User: The target is an EexN family lipoprotein from Gammaproteobacteria: MKKLLLTLPFAALLTACGPASVEDLMEDPEKLGKILEDCSMKMAQGKDTNTEECQNAYEAQKRMAGNMMEGMMKQMGL

The starting antibody Fv is: VH: QITLKESGPTLVKPTQTLTLTCTFSGFSLDTGGMYMSWIRQPPGKALEWLASIRHSGSKLYNPSLKSRLTVTKDTSKNQVVLTMTNMDPVDTATYYCARAFLFLILYWGQGTLVTVSS VL: DIQMTQSPSSLSTSVGDRVTITCRASQDIDTNLAWYQQKPGKAPKLLIYDASKLLSGVASRFSGSGSGTDFTFTISSLQPEDVATYFCQQNMFVLITFGQGTKLEIK

Co-folded model of the target and the binder:
Amino acid sequence: MKKLLLTLPFAALLTACGPASVEDLMEDPEKLGKILEDCSMKMAQGKDTNTEECQNAYEAQKRMAGNMMEGMMKQMGL
Amino acid sequence: QITLKESGPTLVKPTQTLTLTCTFSGFSLDTGGMYMSWIRQPPGKALEWLASIRHSGSKLYNPSLKSRLTVTKDTSKNQVVLTMTNMDPVDTATYYCARAFLFLILYWGQGTLVTVSS
Amino acid sequence: DIQMTQSPSSLSTSVGDRVTITCRASQDIDTNLAWYQQKPGKAPKLLIYDASKLLSGVASRFSGSGSGTDFTFTISSLQPEDVATYFCQQNMFVLITFGQGTKLEIK
């Protein structure tokens, strides 16, 4: 219902303050790629990547790679 | 059927600029999370990643070579182009085009040997 | 950058022998490791992803294991067609890096 979408503080908190969920990143591979690039830069600098943002991105990456490989194997199995 | 094929000169003189083209088919660059990558392998030596480009146009370069590399794409021609300046005999290698999902390389081209010699 | 240290650099053994190749990452990469086979004069071919998952069509004698920094690639019973160079690759970080390769030969 649109009335739940009018709870602006909750929606603003999800979009402005918190990291994207694993599921959100899986639906937005370009955003996922950018976050993984940023996390790679942090790791190269010796910074902590055990953050929710990076861990969600690593999990999304793993699931999406699995989905990609599953799709490839179905196509090969025609 | 997915195919990738590298084309360009096989002999380059020192100081010249190398331009290699990867022509691909069987997939679109529009797939989110896909990168096209250039990797080289000097004879008898390890693979070395050079550059990657996403369908959005975002580009990544090996930091040790970044000043010499440019990667571009032409989506209408299904091509990705690598330019490497100031070639030296140590750059003699087989150059591969590859397709990766995020950072996992799924498919490799056949490779093209580029010899840098006077 | 993430260094991948692979050993041994070469190995000569007999048909039917068990082959073990190791790969060590300089930083924790969880299970984000792939193994490739490169036959002489050919491009590399992906065999294993996510440290241990075989692609469809890859022979069951190939396996992979490990997580974190230490990884193992195994051929349970070497066959003549397995003569190749084998590489590991980390795929967690954008600065793609490879092990130096292990050249496998049959004596």
């Amino acid at each position: 219902m649109k009335k739940l979408l009018l709870t602006l503080p909750f929606a603003a908190l999800l979009t402005a303050c918190g990291p994207a969920s694993v599921e959100d990143l899986m639906e937005d591979p370009e955003k996922l790629g950018k976050i993984l690039e940023d996390c790679s830069m942090k790791m190269a600098q010796g910074k902590d990547t055990n953050t929710e943002e990076c861990q969600n991105a690593y999990e999304a990456q793993k699931r999406m790679a699995g989905n990609m490989m599953e799709g490839m194997m179905k196509q090969m199995g025609l | 059927q997915i195919t990738l094929k590298e084309s360009g000169p096989t002999l380059v003189k020192p100081t010249q600029t190398l331009t290699l083209t990867c022509t691909f088919s069987g997939f679109s660059l529009d797939t989110g999370g896909m990168y096209m990558s250039w990797i080289r392998q000097p004879p008898g030596k390890a693979l070395e990643w050079l550059a990657s480009i996403r369908h959005s146009g975002s580009k990544l370069y090996n930091p040790s070579l970044k000043s010499r590399l440019t990667v571009t794409k032409d989506t209408s021609k299904n091509q990705v182009v690598l330019t490497m300046t100031n070639m030296d005999p140590v750059d003699t290698a087989t150059y591969y085009c590859a397709r990766a999902f995020l950072f996992l390389i799924l498919y490799w081209g056949q490779g093209t040997l580029v010899t840098v010699s006077s | 950058d993430i260094q991948m240290t692979q050993s041994p650099s070469s190995l000569s053994t007999s048909v039917g022998d068990r082959v073990t190749i190791t790969c060590r990452a300089s930083q924790d990469i969880d299970t984000n490791l792939a193994w490739y086979q490169q036959k002489p004069g050919k491009a590399p071919k992906l065999l294993i992803y996510d440290a241990s998952k075989l692609l469809s069509g890859v022979a069951s004698r190939f396996s992979g294991s490990g997580s974190g920094t230490d990884f193992t690639f195994t051929i349970s019973s070497l066959q003549p067609e397995d003569v190749a160079t084998y590489f590991c690759q980390q795929n967690m970080f954008v600065l793609i890096t490879f092990g130096q390769g292990t050249k496998l030969e049959i004596k």

Reply: All structures and binding changes here come from computed predictions of each variant's interface, not from measurements.

User: Numbering each chain sequentially, with H: for heavy, L: for light and target residues unprefixed, what does H:L102H/L:D30E do?

Reply: It is predicted to be damaging, so the start remains the working design. In CDR-H3, H:H102 keeps leucine's contacts with L36 and Q61 and adds L32. In CDR-L1, L:E30 loses aspartate's salt bridge to K62. Either that loss or a polar ring among leucines could be responsible.

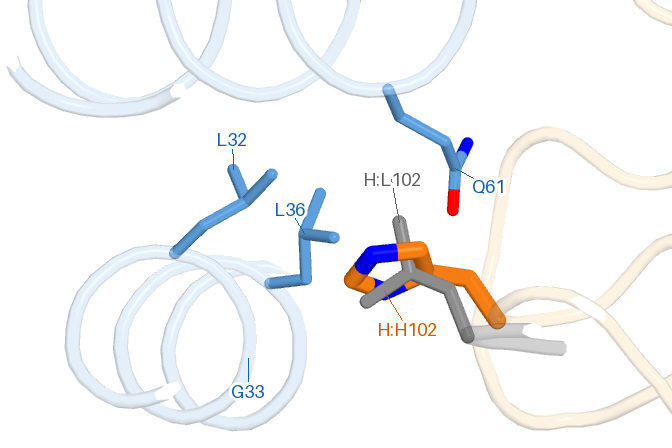
H:L102H is shown near L32, L36 and Q61, with the old side chain gray, the new orange and target residues blue. These views use one predicted model apiece and draw its polar contacts as dashes; the text counts only contacts that most of the models share.

User: What about H:R54L/H:L102D?

Reply: The modelled interface deteriorates sharply. No reliable pose emerges, so the new contacts are unknown. Removing the CDR-H2 arginine's salt bridges to E30 and E37 while putting a charge beside hydrophobic L36 is plausibly costly.

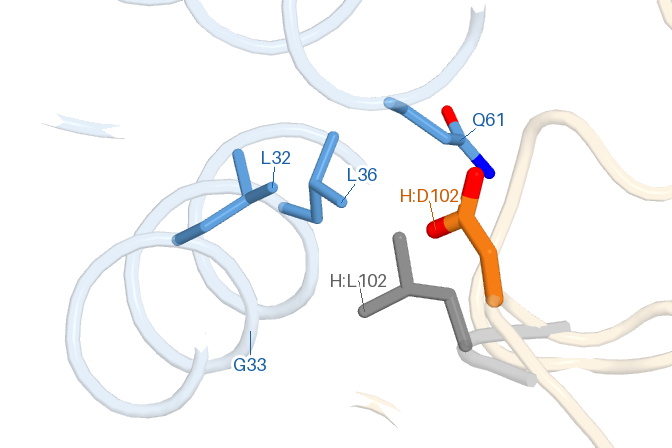
H:L102D is overlaid on the earlier pose beside L32, L36 and Q61.

User: And L:Q27L/L:F93Y?

Reply: This pair is predicted to be neutral and is not kept. Position L:27 touches M43 either way, while the CDR-L3 tyrosine preserves phenylalanine's packing against S40 and M43 and also reaches Y58.

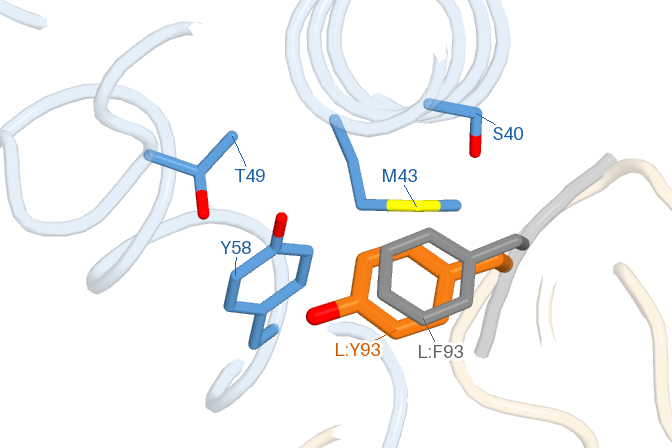
L:F93Y appears with S40, M43 and Y58.

User: How does H:R54E/L:Y49I fare?

Reply: It is predicted to be deleterious. Glutamate replaces two salt bridges with a negative charge near E30, suggesting repulsion. The framework isoleucine also gives up tyrosine's contact with M69 and only grazes G66.

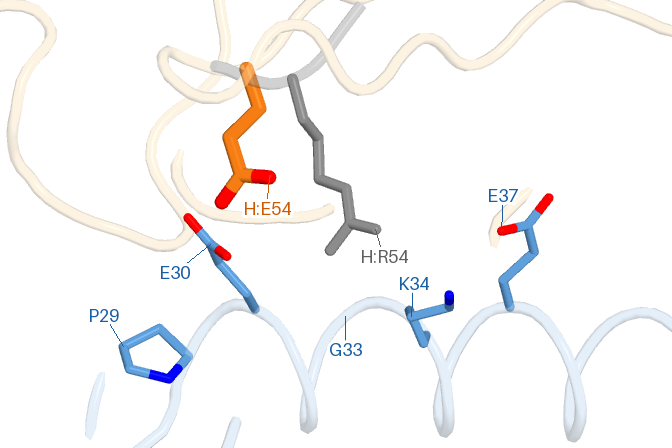
H:R54E is drawn with E30, K34 and E37.

User: What happens with L:Q27H/L:S56K?

Reply: The modelled interface is essentially unchanged, and the working design stays. Histidine still meets M43, and the CDR-L2 lysine keeps serine's M73 contact while reaching L78. Extra contact need not bring a gain.

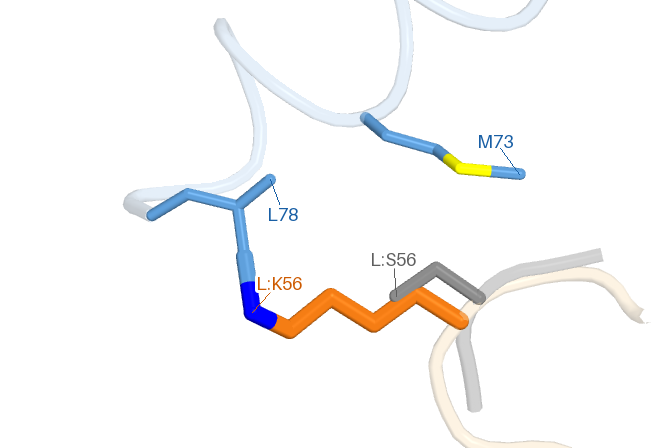
L:S56K is shown beside M73 and L78.

User: And L:Y49W/L:M92Q?

Reply: These are predicted to be tolerated, without gain, and are not carried forward. Tryptophan retains M69 and spreads onto A65 and G66. In CDR-L3, glutamine rests against Y58 as the similarly sized methionine does.

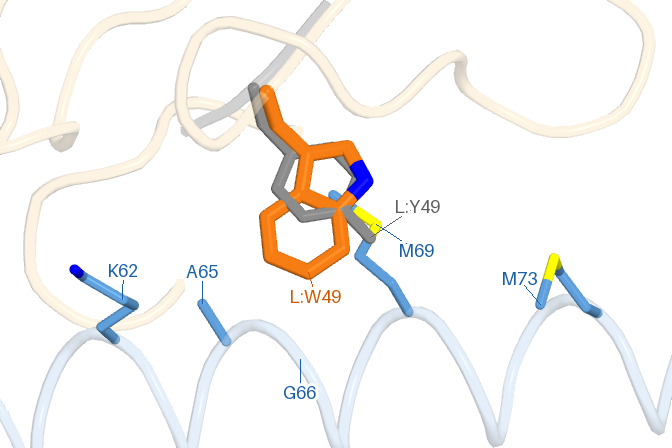
L:Y49W appears with A65, G66 and M69.

User: What does H:S56T/H:L60Y do?

Reply: The modelled interface improves, and this becomes the working design. In CDR-H2, H:L60 only lies against E37, whereas tyrosine also hydrogen-bonds to it and reaches M41. Position H:56 hardly meets E30 before or after, so tyrosine seems the likelier contributor, though the substitutions arrive together.

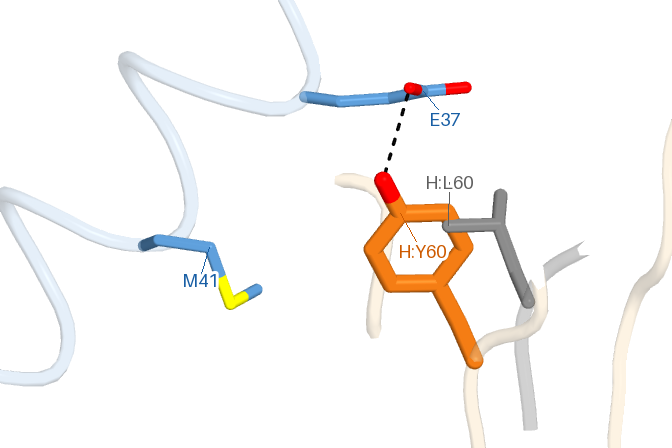
H:L60Y is drawn with E37 and M41.

User: How about H:G33Y/H:R54Y?

Reply: It is predicted to be severely damaging. In CDR-H1, H:Y33 gains packing against P29 and M64 and a hydrogen bond to the M26 backbone. But H:Y54 cannot form arginine's salt bridges, the pose shifts, and H:Y35 loses E37. The lost polar contacts probably outweigh the new packing.

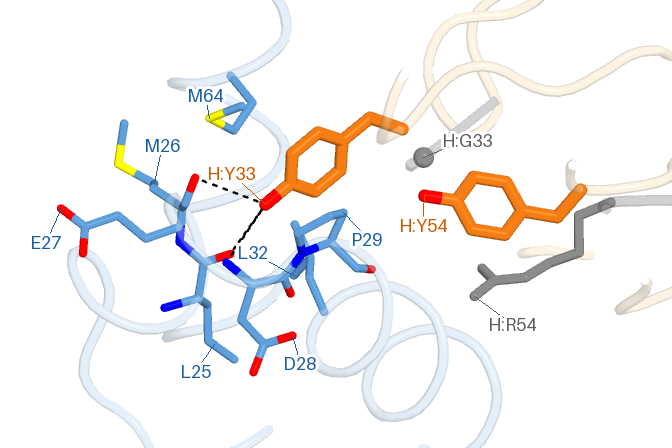
H:G33Y/H:R54Y is shown with M26, P29 and M64.

User: And H:T56H/H:F101L/L:S56Q?

Reply: The modelled interface deteriorates greatly. Leucine at H:101 keeps M68 but trades M64 for A65, and neighbouring H:L102 loses its backbone hydrogen bond to Q61. New contacts from H:H56 to E30 and L:Q56 to L78 do not compensate. The methionines may prefer a broad aromatic ring, but that substitution is not isolated.

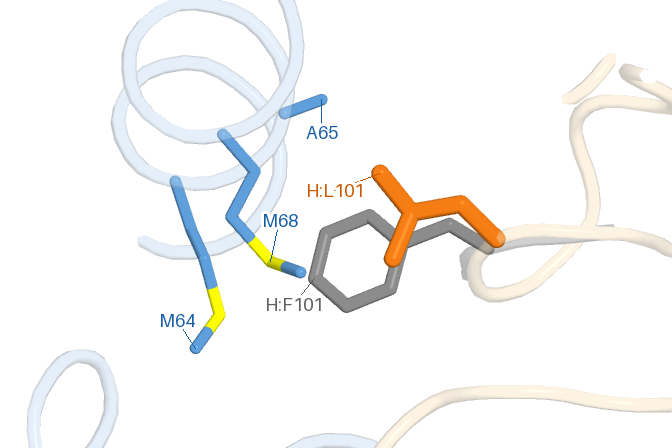
H:F101L appears beside M64, A65 and M68.

User: What comes of H:R54L/H:Y60L?

Reply: The pair is predicted to be deleterious. The leucines touch E30 and E37 but offer no salt bridges or side-chain hydrogen bonds, and H:Y35 and H:H55 lose their bonds to these glutamates too. Nonpolar contact seems a poor replacement at this acidic patch.

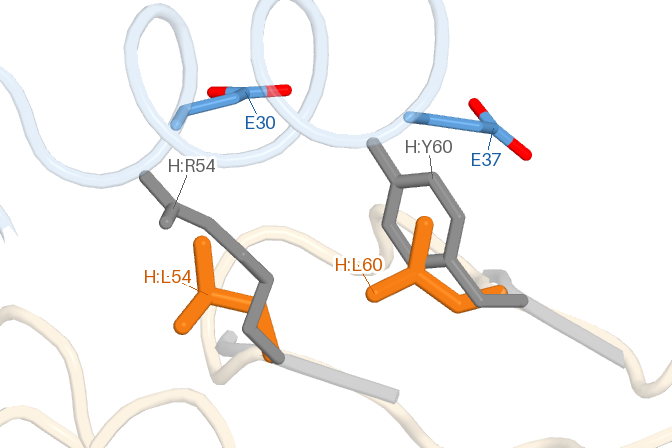
H:R54L/H:Y60L is shown near E30 and E37, with the old binder overlaid on the new pose.

User: And H:Y60L/L:M92G?

Reply: This is predicted to be strongly deleterious. Position H:60 loses its E37 hydrogen bond and M41 contact, while glycine at L:92 surrenders most of the contact with Y58 and may loosen the loop. Both could contribute.

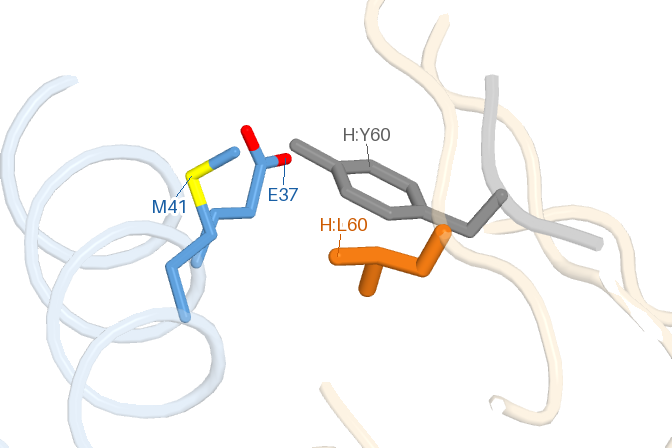
H:Y60L is drawn beside E37 and M41.

User: What about H:G33L/H:S58R?

Reply: It is predicted to be neutral, so neither substitution is kept. Both positions start with only marginal contact; leucine now lies against P29 and M64, and arginine forms a salt bridge with E37. Lost packing by H:Y35, H:H55 and H:L102 may offset these gains.

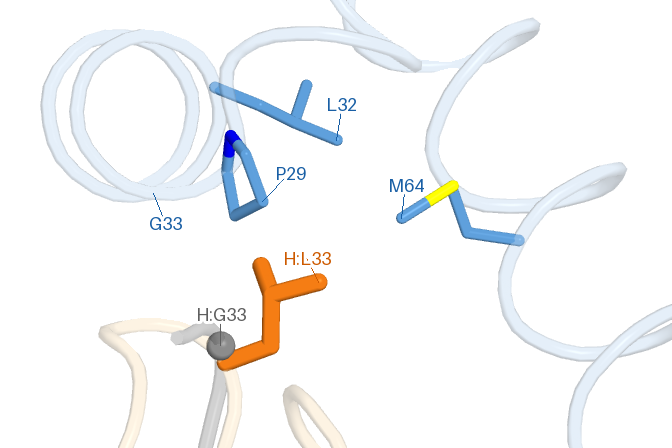
H:G33L appears with P29, L32 and M64.

User: How does H:G33V/L:M92L/L:V94Y fare?

Reply: The modelled interface deteriorates markedly. Valine reaches P29 and M64, and leucine retains Y58. However, the backbone hydrogen bond from L:94 to S40 disappears, and both H:Y35 and H:R54 lose their bonds to E37. The bulky CDR-L3 tyrosine may disturb that network.

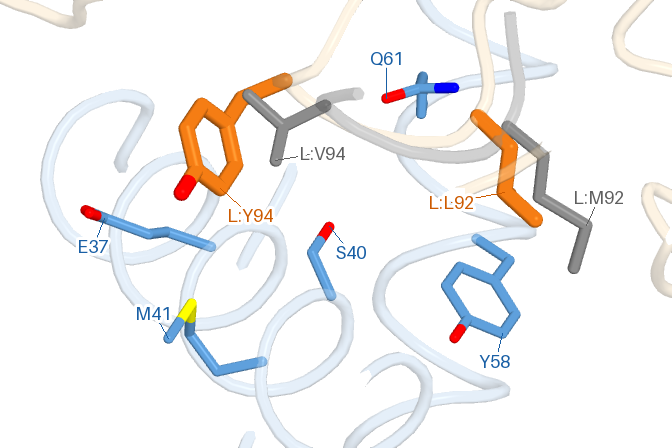
L:M92L/L:V94Y is shown with E37, S40 and Y58.

User: And L:N32F/L:N91Y?

Reply: The pair is predicted to be advantageous and joins the working design. In CDR-L1, asparagine only brushes Q61, whereas phenylalanine lies against Y58, Q61 and K62. Position L:91 keeps its backbone hydrogen bond to Q61. The new aromatic packing is a plausible cause, although neither substitution is tested alone.

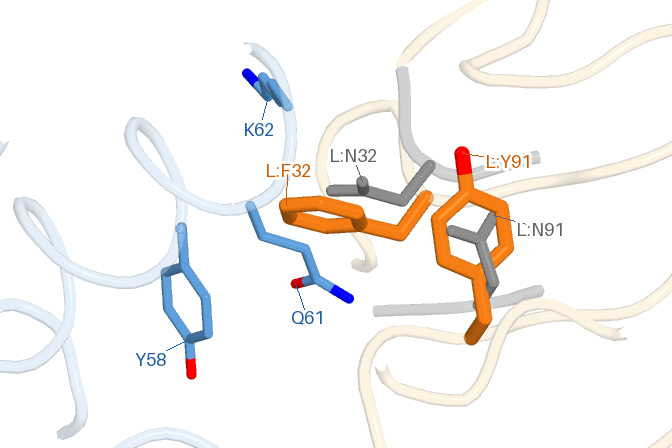
L:N32F/L:N91Y is drawn with Y58, Q61 and K62.

User: What does H:G32P/H:G33L/L:V94L do?

Reply: It is predicted to be beneficial, and all three carry forward. Replacing glycines that scarcely reach the target, proline meets P29 and leucine meets P29 and M64. L:L94 adds contact with E37 while preserving the backbone bond to S40. Since H:G33L also occurs in a neutral design, any benefit from it may depend on its partners.

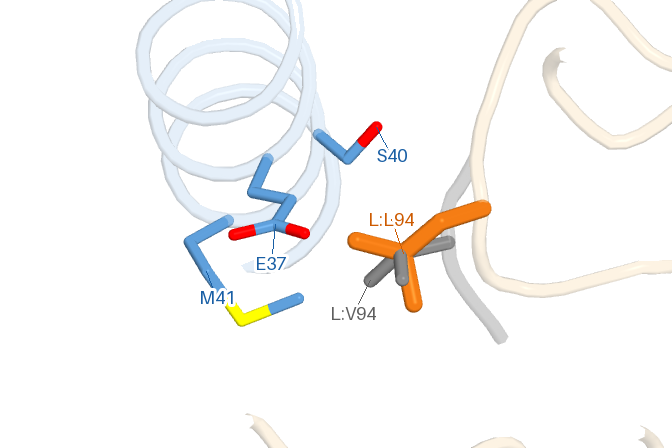
L:V94L appears beside E37, S40 and M41.

User: And H:L102S/L:F32S/L:L55M?

Reply: This is predicted to be highly damaging. H:S102 hydrogen-bonds to Q61 but loses leucine's packing against M64 and A65, and L:S32 has no stable target contact. Position L:55 touches M69 either way, so shrinking the two hydrophobic side chains is the likelier cause.

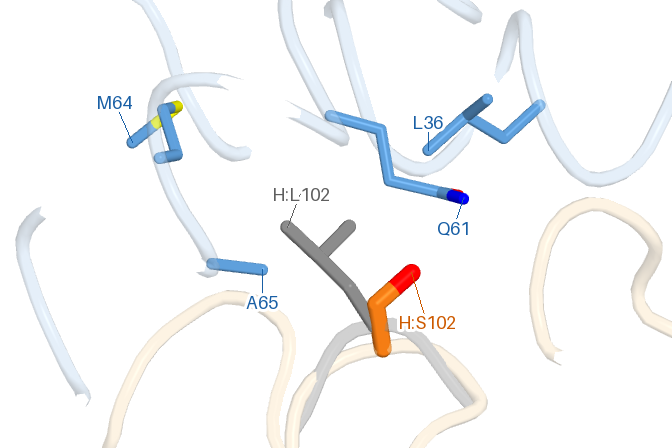
H:L102S is shown with Q61, M64 and A65.

User: Where does that leave the working design?

Reply: The best design carries H:G32P/H:G33L/H:S56T/H:L60Y/L:N32F/L:N91Y/L:V94L, and its confidently modelled interface is far better than the start's: VH: QITLKESGPTLVKPTQTLTLTCTFSGFSLDTPLMYMSWIRQPPGKALEWLASIRHTGSKYYNPSLKSRLTVTKDTSKNQVVLTMTNMDPVDTATYYCARAFLFLILYWGQGTLVTVSS VL: DIQMTQSPSSLSTSVGDRVTITCRASQDIDTFLAWYQQKPGKAPKLLIYDASKLLSGVASRFSGSGSGTDFTFTISSLQPEDVATYFCQQYMFLLITFGQGTKLEIK

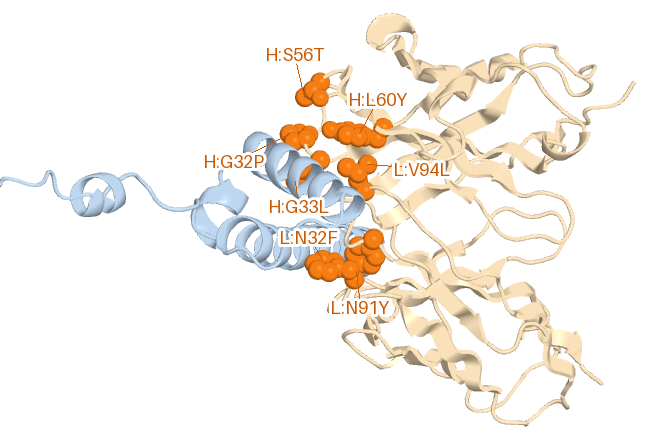
The final complex shows the target in pale blue, the binder in pale orange and substituted side chains as orange spheres.

User: What does this target want from a binder?

Reply: The predictions favor a positive charge and hydrogen-bond donors facing E30 and E37, supplied by H:R54, H:Y35, H:H55 and H:Y60. Elsewhere they favor hydrophobic packing on the helices: H:P32 and H:L33 at P29, H:F101 and H:L102 around M64 and A65, and aromatic L:F32 against Y58, Q61 and K62. A medium aliphatic residue seems to suit L:94, while L:27 appears permissive.

They disfavor designs that replace H:R54, shrink H:101, L:32 or L:92, make H:102 polar, or put tyrosine at L:94. Because the substitutions come in groups, each single-position preference remains an inference.